# Swapping side chains on a minibinder for a bacterial monooxygenase

The starting design is an 84-residue minibinder whose three helices sit against a largely helical patch of an antibiotic biosynthesis monooxygenase from Bacillales. All structures and binding outcomes here are computed, with nothing measured in an experiment.

Target sequence: MAKIAITAVFKPKNGHKDALLDELEKVKKVSRKEEGCLQYDLHQSIESNTIFLYEVWKDSGAVQNHIETVHYKTYRDNTEDLLESREVSKWNLI

Starting binder: DFFRQFSPENQRLIQQIVDRMIDYLRERARRRGPRAERARRRLVRFQRDFNRAVRAVERLERRRGLSPDETYDAFIDALQSILL

Co-folded model of the target and the binder:
């Protein structure tokens, strides 16, 4: 079973960066406690208001479990109105 | 049918994942306001993206001669990309 990396790039709406970071910090803390979570790190862009999230999961099953959690659904619900855009990609580790 | 090549257990797993996402979006879509409107758009997009993923994985299966198990793994990967 192969590890899965996930990248997420968040562009907050003007004036909403702090609220977005608050929600992302909450989901980070809980997500790091999931058995299948190997890495869950937030990054701020040096040049813009963009936030970068890097995740590594033990396998595809761990990713599915994460998507189904209350904390994942809550973060999606609470950040929907804070975002100009959200771009997510999956990667195999090589 | 594309899904009939998979084991009964894997067909059920796919159906459960899809049903849970559709139920989630339908519940949100019953509300009022911008969140409900976005949920309705997400539901339309999910249905379209699901069909597109089936066709893309069918092409990959034919091009590379994937086994049913390999095809299942490719489809689950595509499905998760839609869900994320």
């Amino acid at each position: 079973m192969a590890k899965i990396a996930i990248t997420a790039v968040f562009k907050p709406k003007n004036g909403h960066k702090d609220a977005l970071l608050d929600e992302l910090e909450k989901v980070k803390k809980v997500s790091r406690k999931e058995e299948g979570c190997l890495q869950y790190d937030l990054h701020q862009s040096i040049e813009s208001n963009t936030i970068f999230l890097y995740e590594v999961w033990k396998d595809s099953g761990a990713v599915q479990n994460h998507i189904e959690t209350v904390h994942y659904k809550t973060y999606r619900d609470n950040t929907e109105d804070l975002l100009e855009s959200r771009e997510v990609s999956k990667w195999n580790l090589i | 049918d594309f899904f009939r090549q998979f084991s009964p257990e894997n067909q059920r797993l796919i159906q459960q994942i899809v049903d849970r996402m559709i139920d989630y979006l339908r519940e949100r879509a019953r509300r009022r306001g911008p969140r409900a409107e976005r949920a309705r758009r997400r539901l339309v997009r999910f249905q379209r993206d699901f069909n597109r993923a089936v066709r893309a994985v069918e092409r990959l299966e034919r091009r590379r001669g994937l086994s049913p198990d390999e095809t299942y793994d490719a489809f689950i990967d595509a499905l998760q990309s839609i869900l994320l």

Residues are the binder's unless marked as the target's. On helix 1, I17, R20, Y24 and R28 meet target Q64, E68, K73 and D77. On helix 2, R35 and R38 reach the acidic target pair E80 and D81. D77 and Q80 on helix 3 engage target K90, while L83 and the terminal L84 rest on target I67.

Each mutant is built on, and compared with, the baseline, meaning the best design so far.

## Q16->R, M21->E

Q: Suppose we introduce Q16->R and M21->E. What happens to binding?

A: Predicted binding increases, and both swaps enter the baseline. Q16 has no lasting partner, whereas the longer, positive arginine forms a salt bridge with target E68. Neither residue at position 21 makes steady contact, so the bridge is the likelier cause, though it is not tested alone.

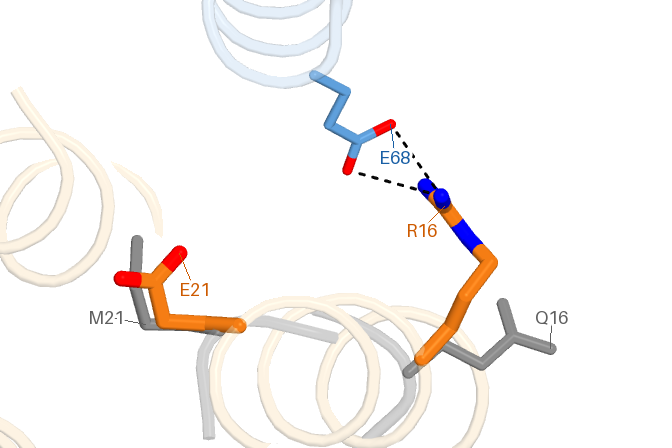
Q16->R and M21->E near target E68, with old side chains gray, new ones orange and target residues blue. Only one of the repeated predictions is pictured each time, with dashes for its possible hydrogen bonds; the text counts only contacts that most of the models share.

## Y24->M, R38->I

Q: True or false: relative to the baseline, Y24->M with R38->I would favor binding.

A: False; the pair is predicted to disfavor it strongly. Methionine still leans on target K73 but lacks tyrosine's hydrogen bond to target D77. Isoleucine touches target E80 but gives up the salt bridges to target E80 and D81, and R35 loses its bridge too. Nonpolar side chains probably serve these carboxylates poorly.

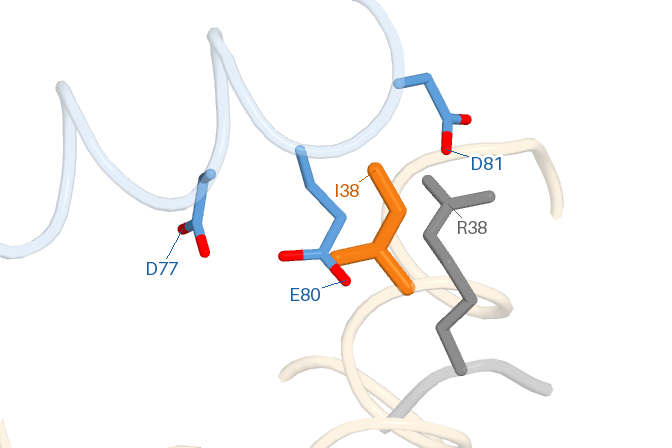
R38->I beside target D77, E80 and D81.

## I17->L, R20->S, R28->K, R38->V

Q: Evaluate the effect of I17->L, R20->S, R28->K and R38->V on affinity.

A: Predicted affinity decreases. Leucine extends the packing from target Q64 to target I67 and E68, and lysine keeps the bridge to target D77. However, serine drops the bridge to target E68, and valine drops those to target E80 and D81, which may outweigh the added packing.

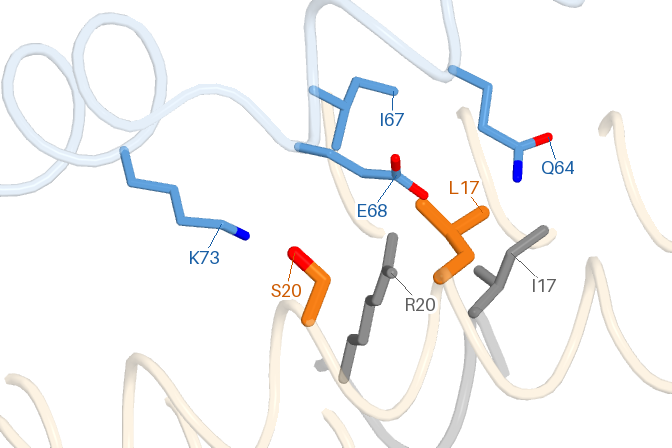
I17->L and R20->S beside target Q64, I67, E68 and K73.

## R35->I, R38->F, I76->V, L83->A

Q: What do R35->I, R38->F, I76->V and L83->A do to affinity?

A: They lower predicted affinity sharply, leaving no reliable placement from which to read new contacts. The mutant lacks both arginines that paired with target D81, and shortens the leucine that rested on target I67; I76 only grazed the target. Lost charge pairing and packing plausibly add up.

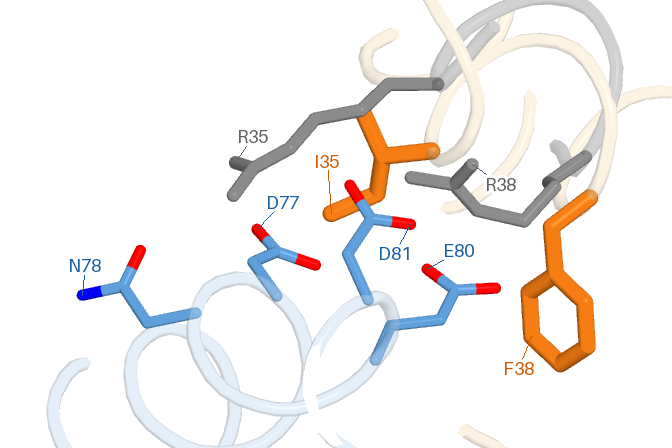
R38->F and R35->I laid onto the earlier design's pose, near target D77, N78, E80 and D81.

## I17->S, R38->H

Q: How would you characterise the impact of I17->S and R38->H on the bound state?

A: The modelled bound state is greatly destabilised. Serine hardly reaches target Q64, where isoleucine packed. Histidine, shorter than arginine and mostly neutral, hydrogen-bonds to target E80 without forming salt bridges, and R35 loses its bridge to target D81. Either swap could contribute.

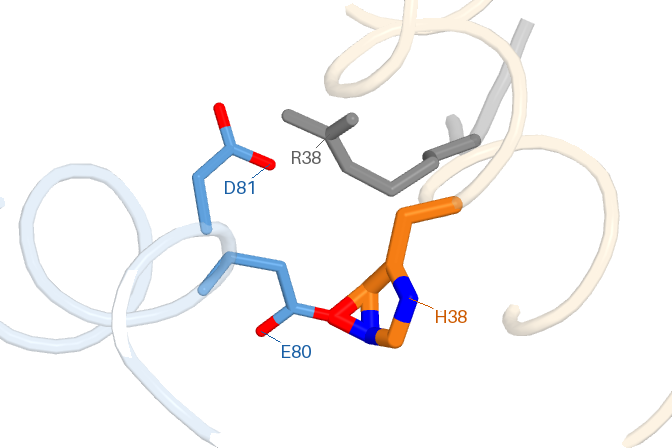
R38->H beside target E80 and D81.

## R20->S, E61->G, D77->G, L83->I

Q: Suppose we introduce R20->S, E61->G, D77->G and L83->I. What happens to binding?

A: Predicted binding increases, and all four swaps join the baseline. Serine and glycine surrender the salt bridges to target E68 and K90, isoleucine keeps leucine's packing on target I67, and position 61 stays off the interface.

Elsewhere, R16 now packs on target E68 and hydrogen-bonds to target N65, while E21 pairs with target R76. A smaller residue at 20 may let helix 1 settle differently, but no single swap can take the credit.

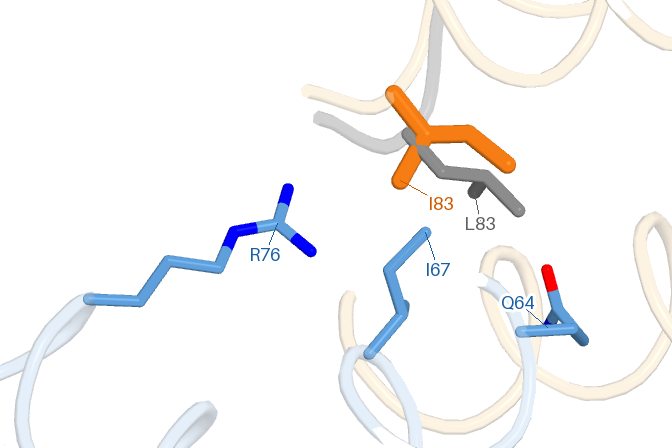
L83->I among target Q64, I67 and R76.

## I17->S, R35->Y, I76->Q, Q80->W

Q: True or false: I17->S, R35->Y, I76->Q and Q80->W together would favor binding.

A: False; they are predicted to disfavor it. Tryptophan adds bulk against the target but forfeits glutamine's hydrogen bonds to target S60, Q64 and K90. Tyrosine hydrogen-bonds to target D77 but cannot keep the bridge to target D81. Serine trades packing on target Q64 for a hydrogen bond, and position 76 remains marginal. The aromatic rings seemingly fail to repay the polar contacts lost.

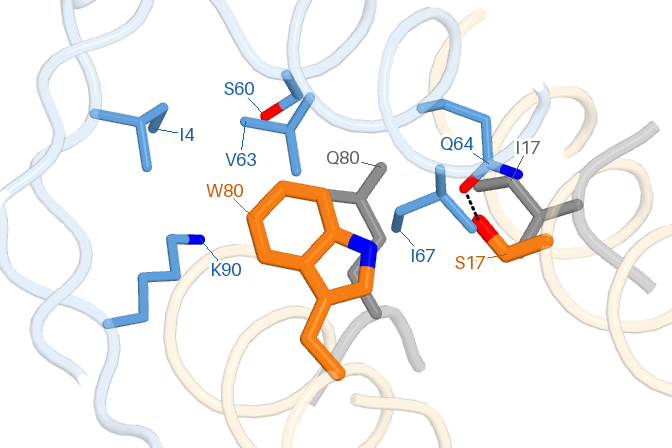
Q80->W and I17->S near target S60, V63, Q64, I67 and K90.

## R28->K, R40->A

Q: Evaluate the effect of R28->K and R40->A on affinity.

A: Predicted affinity falls steeply. Lysine retains the bridge to target D77 and adds one to target E80, while position 40 has no steady contact before or after. R16 and S20 do lose their packing on target E68, but the swapped residues' own contacts do not explain the drop.

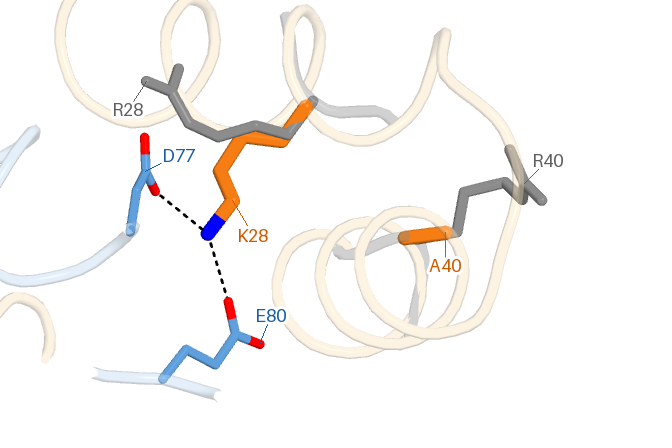
R28->K and R40->A, shown with target D77 and E80.

## R16->D, R42->I

Q: What do R16->D and R42->I do to affinity?

A: They lower predicted affinity substantially. Aspartate loses arginine's hold on target N65 and E68, and its negative charge is likely unwelcome near that glutamate. Isoleucine removes a positive charge from beside target R76, but any relief appears too small to compensate.

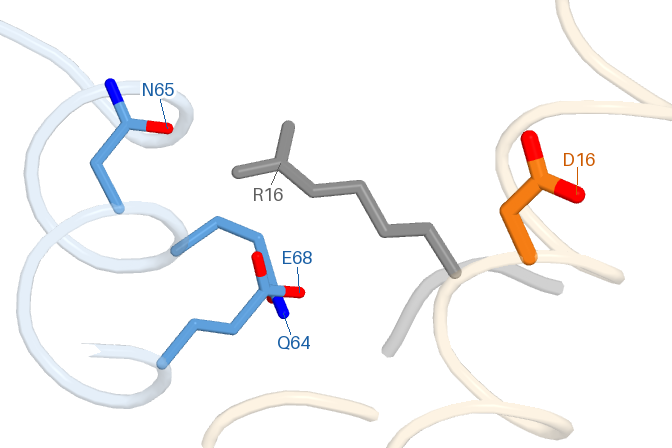
R16->D near target Q64, N65 and E68.

## L13->Q, L25->F, R28->K, I76->L

Q: How would you characterise the impact of L13->Q, L25->F, R28->K and I76->L on the bound state?

A: The modelled bound state is heavily destabilised. Position 28 goes from bridging target D77 to brushing it, positions 25 and 76 lose their faint contacts, and position 13 still has none. S20 leaves target E68 for target K73, suggesting that helix 1 has shifted.

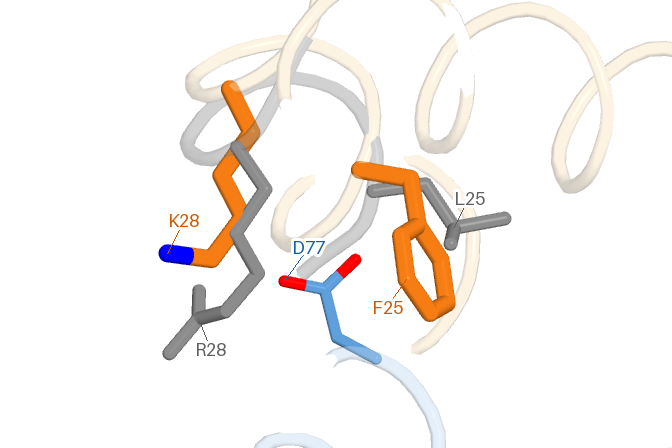
R28->K and L25->F near target D77, with the old binder laid onto the new pose.

## I17->Q, S20->Y, R38->N, R42->D

Q: Suppose we introduce I17->Q, S20->Y, R38->N and R42->D. What happens to binding?

A: Predicted binding decreases greatly. Glutamine and tyrosine keep the packing on target Q64 and E68 and add hydrogen bonds. Yet asparagine offers target E80 a hydrogen bond in place of R38's salt bridges, and D42 exchanges a like-charge neighbour, target R76, for another, target E80. Helix 2 probably becomes a poorer match for the acidic patch.

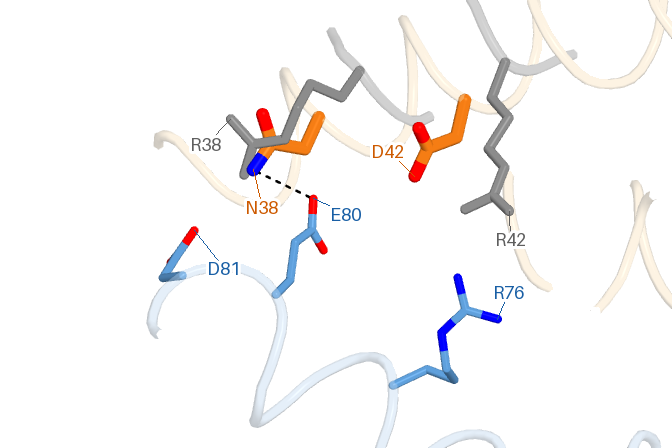
R38->N and R42->D beside target R76, E80 and D81.

## Y24->D, R28->K

Q: True or false: Y24->D with R28->K would favor binding.

A: False; the pair is predicted to disfavor it. Tyrosine lies against target K73 and R76 and hydrogen-bonds to target D77, whereas the short aspartate only skims target K73. Lysine preserves the bridge to target D77, so the missing ring is a plausible cost.

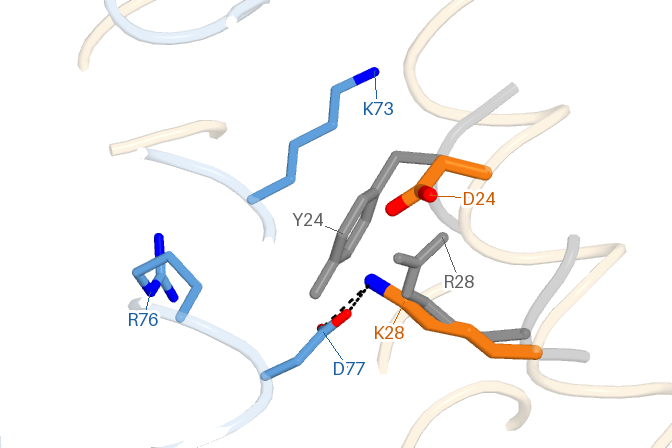
Y24->D and R28->K facing target K73, R76 and D77.

## E21->W, R38->N, Q80->K, I83->E

Q: Evaluate the effect of E21->W, R38->N, Q80->K and I83->E on affinity.

A: Predicted affinity drops sharply, and the complex is too uncertain to assign contacts. The swaps remove the charges that paired with target R76, E80 and D81. They also put lysine where glutamine bonded to positive target K90, and glutamate where isoleucine met nonpolar target I67. Any of these could hurt.

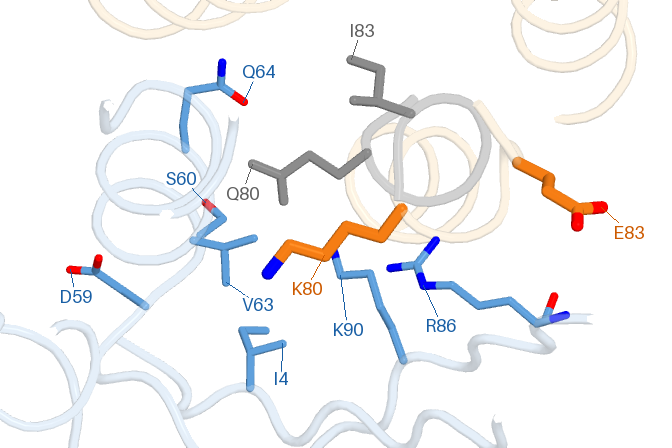
Q80->K and I83->E laid onto the earlier design's pose, near target S60, V63, Q64, R86 and K90.

## L13->N, S20->N, R28->L, G77->S

Q: What do L13->N, S20->N, R28->L and G77->S do to affinity?

A: Nothing meaningful; predicted affinity holds steady and the baseline stays. Leucine packs on target D77 without the salt bridge, and position 13 remains out of contact. N20 and S77 add hydrogen bonds to target K73 and K90 respectively, perhaps offsetting the loss.

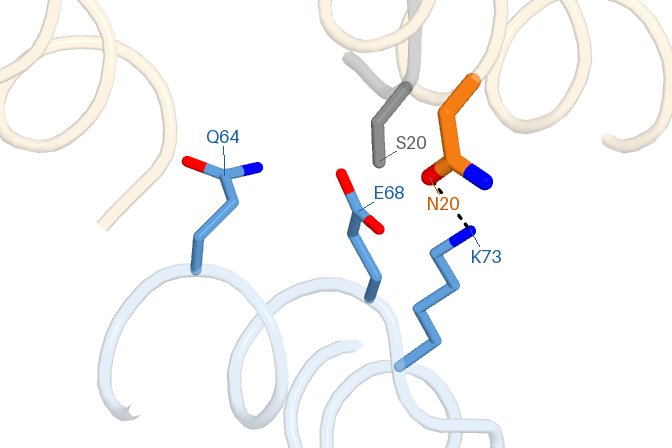
S20->N among target Q64, E68 and K73.

## L13->F, Y24->D, R28->K, R64->E

Q: How would you characterise the impact of L13->F, Y24->D, R28->K and R64->E on the bound state?

A: Its predicted stability is essentially unaltered, and the baseline stays. D24 again gives up tyrosine's contacts while K28 bridges target D77. That pair alone fared worse, so the other swaps apparently compensate. Phenylalanine is the likelier helper: it reaches target G61 and Q64 where leucine had no steady contact, while binder position 64 stays away from the target.

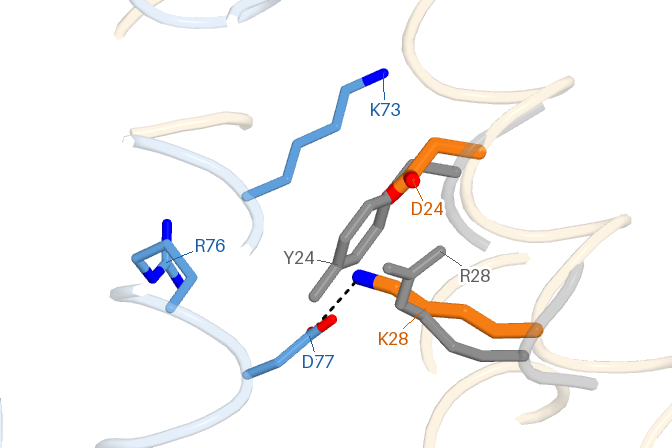
Y24->D and R28->K beside target K73, R76 and D77.

## I17->V, S20->V, Y24->F, R38->I

Q: Suppose we introduce I17->V, S20->V, Y24->F and R38->I. What happens to binding?

A: Predicted binding decreases greatly. The valines maintain packing on target Q64 and E68. Phenylalanine still meets target K73 but has no hydroxyl for target D77, and isoleucine again forfeits the bridges to target E80 and D81. Packing alone seems insufficient on this polar surface.

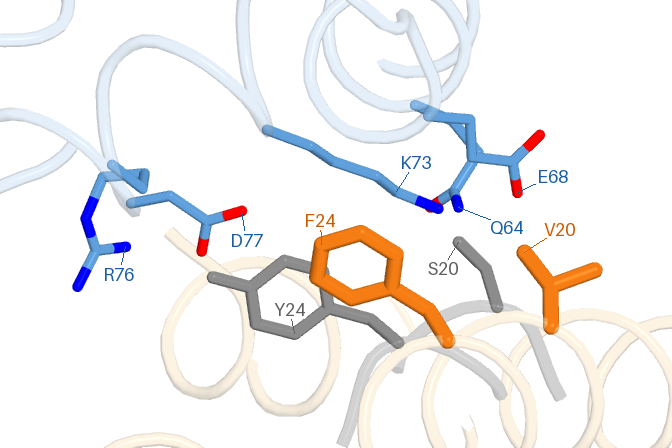
Y24->F and S20->V along target Q64, E68, K73, R76 and D77.

## L13->Q, S20->R, R38->Y, S81->W

Q: True or false: L13->Q, S20->R, R38->Y and S81->W together would favor binding.

A: False; they are predicted to disfavor it strongly. R20 restores its bridge to target E68, W81 packs on target K90 where serine hardly reached, and position 13 remains free. Tyrosine covers target E80 and D81 but cannot pair with their charges, a likely cost. R16 also loses its hydrogen bond to target N65.

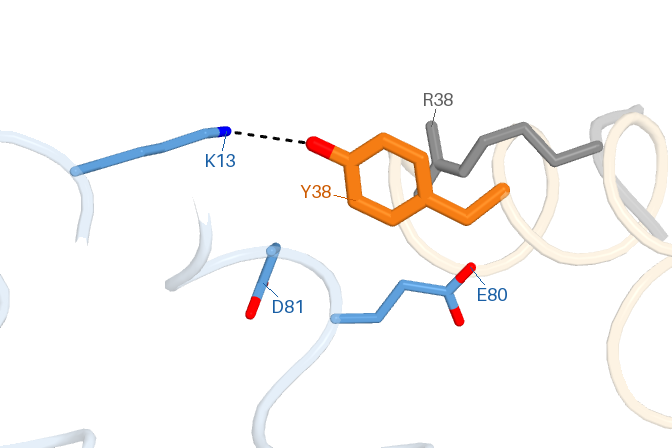
R38->Y shown with target K13, E80 and D81.

## The resulting design and what this target wants

The best design carries Q16->R, R20->S, M21->E, E61->G, D77->G and L83->I. Its predicted binding is far better than the start's, and its interface is modelled with confidence.

Final binder: DFFRQFSPENQRLIQRIVDSEIDYLRERARRRGPRAERARRRLVRFQRDFNRAVRAVERLGRRRGLSPDETYDAFIGALQSIIL

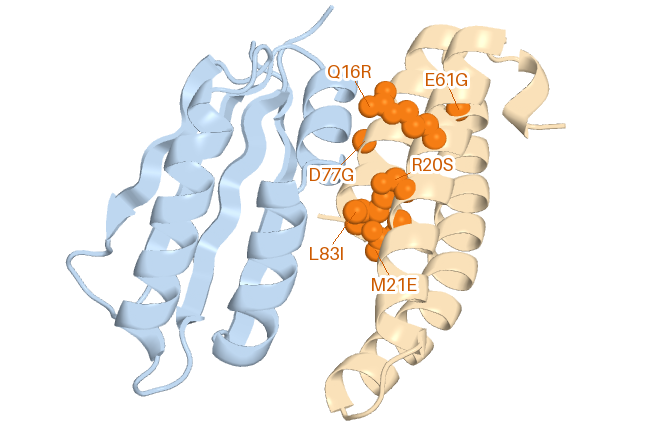
The whole final complex, with the target pale blue, the binder pale orange and side chains that differ from the start as orange spheres.

The predictions favor long, positive side chains facing the target's acids: R16 at target E68, and R35 and R38 at target D81 and E80. Every mutant replacing R38 fares worse, although each carries other swaps too.

Along helix 1, they favor I17 against target Q64, a small residue at 20 alongside R16, and E21 opposite target R76. Y24 supplies both packing and a hydroxyl, though its loss can be offset, possibly by an aromatic residue at 13. R28 pairs with target D77; leucine is tolerated there in one combination, while lysine never appears in an improved mutant.

At the binder's C-terminal end, the predictions favor hydrogen-bonding Q80 near target S60, Q64 and K90, with nonpolar I83 and L84 on target I67. They argue against acids at 16 or 42, charges at 80 or 83, and above all exchanging the charge pairing at target E80 and D81 for neutral bulk.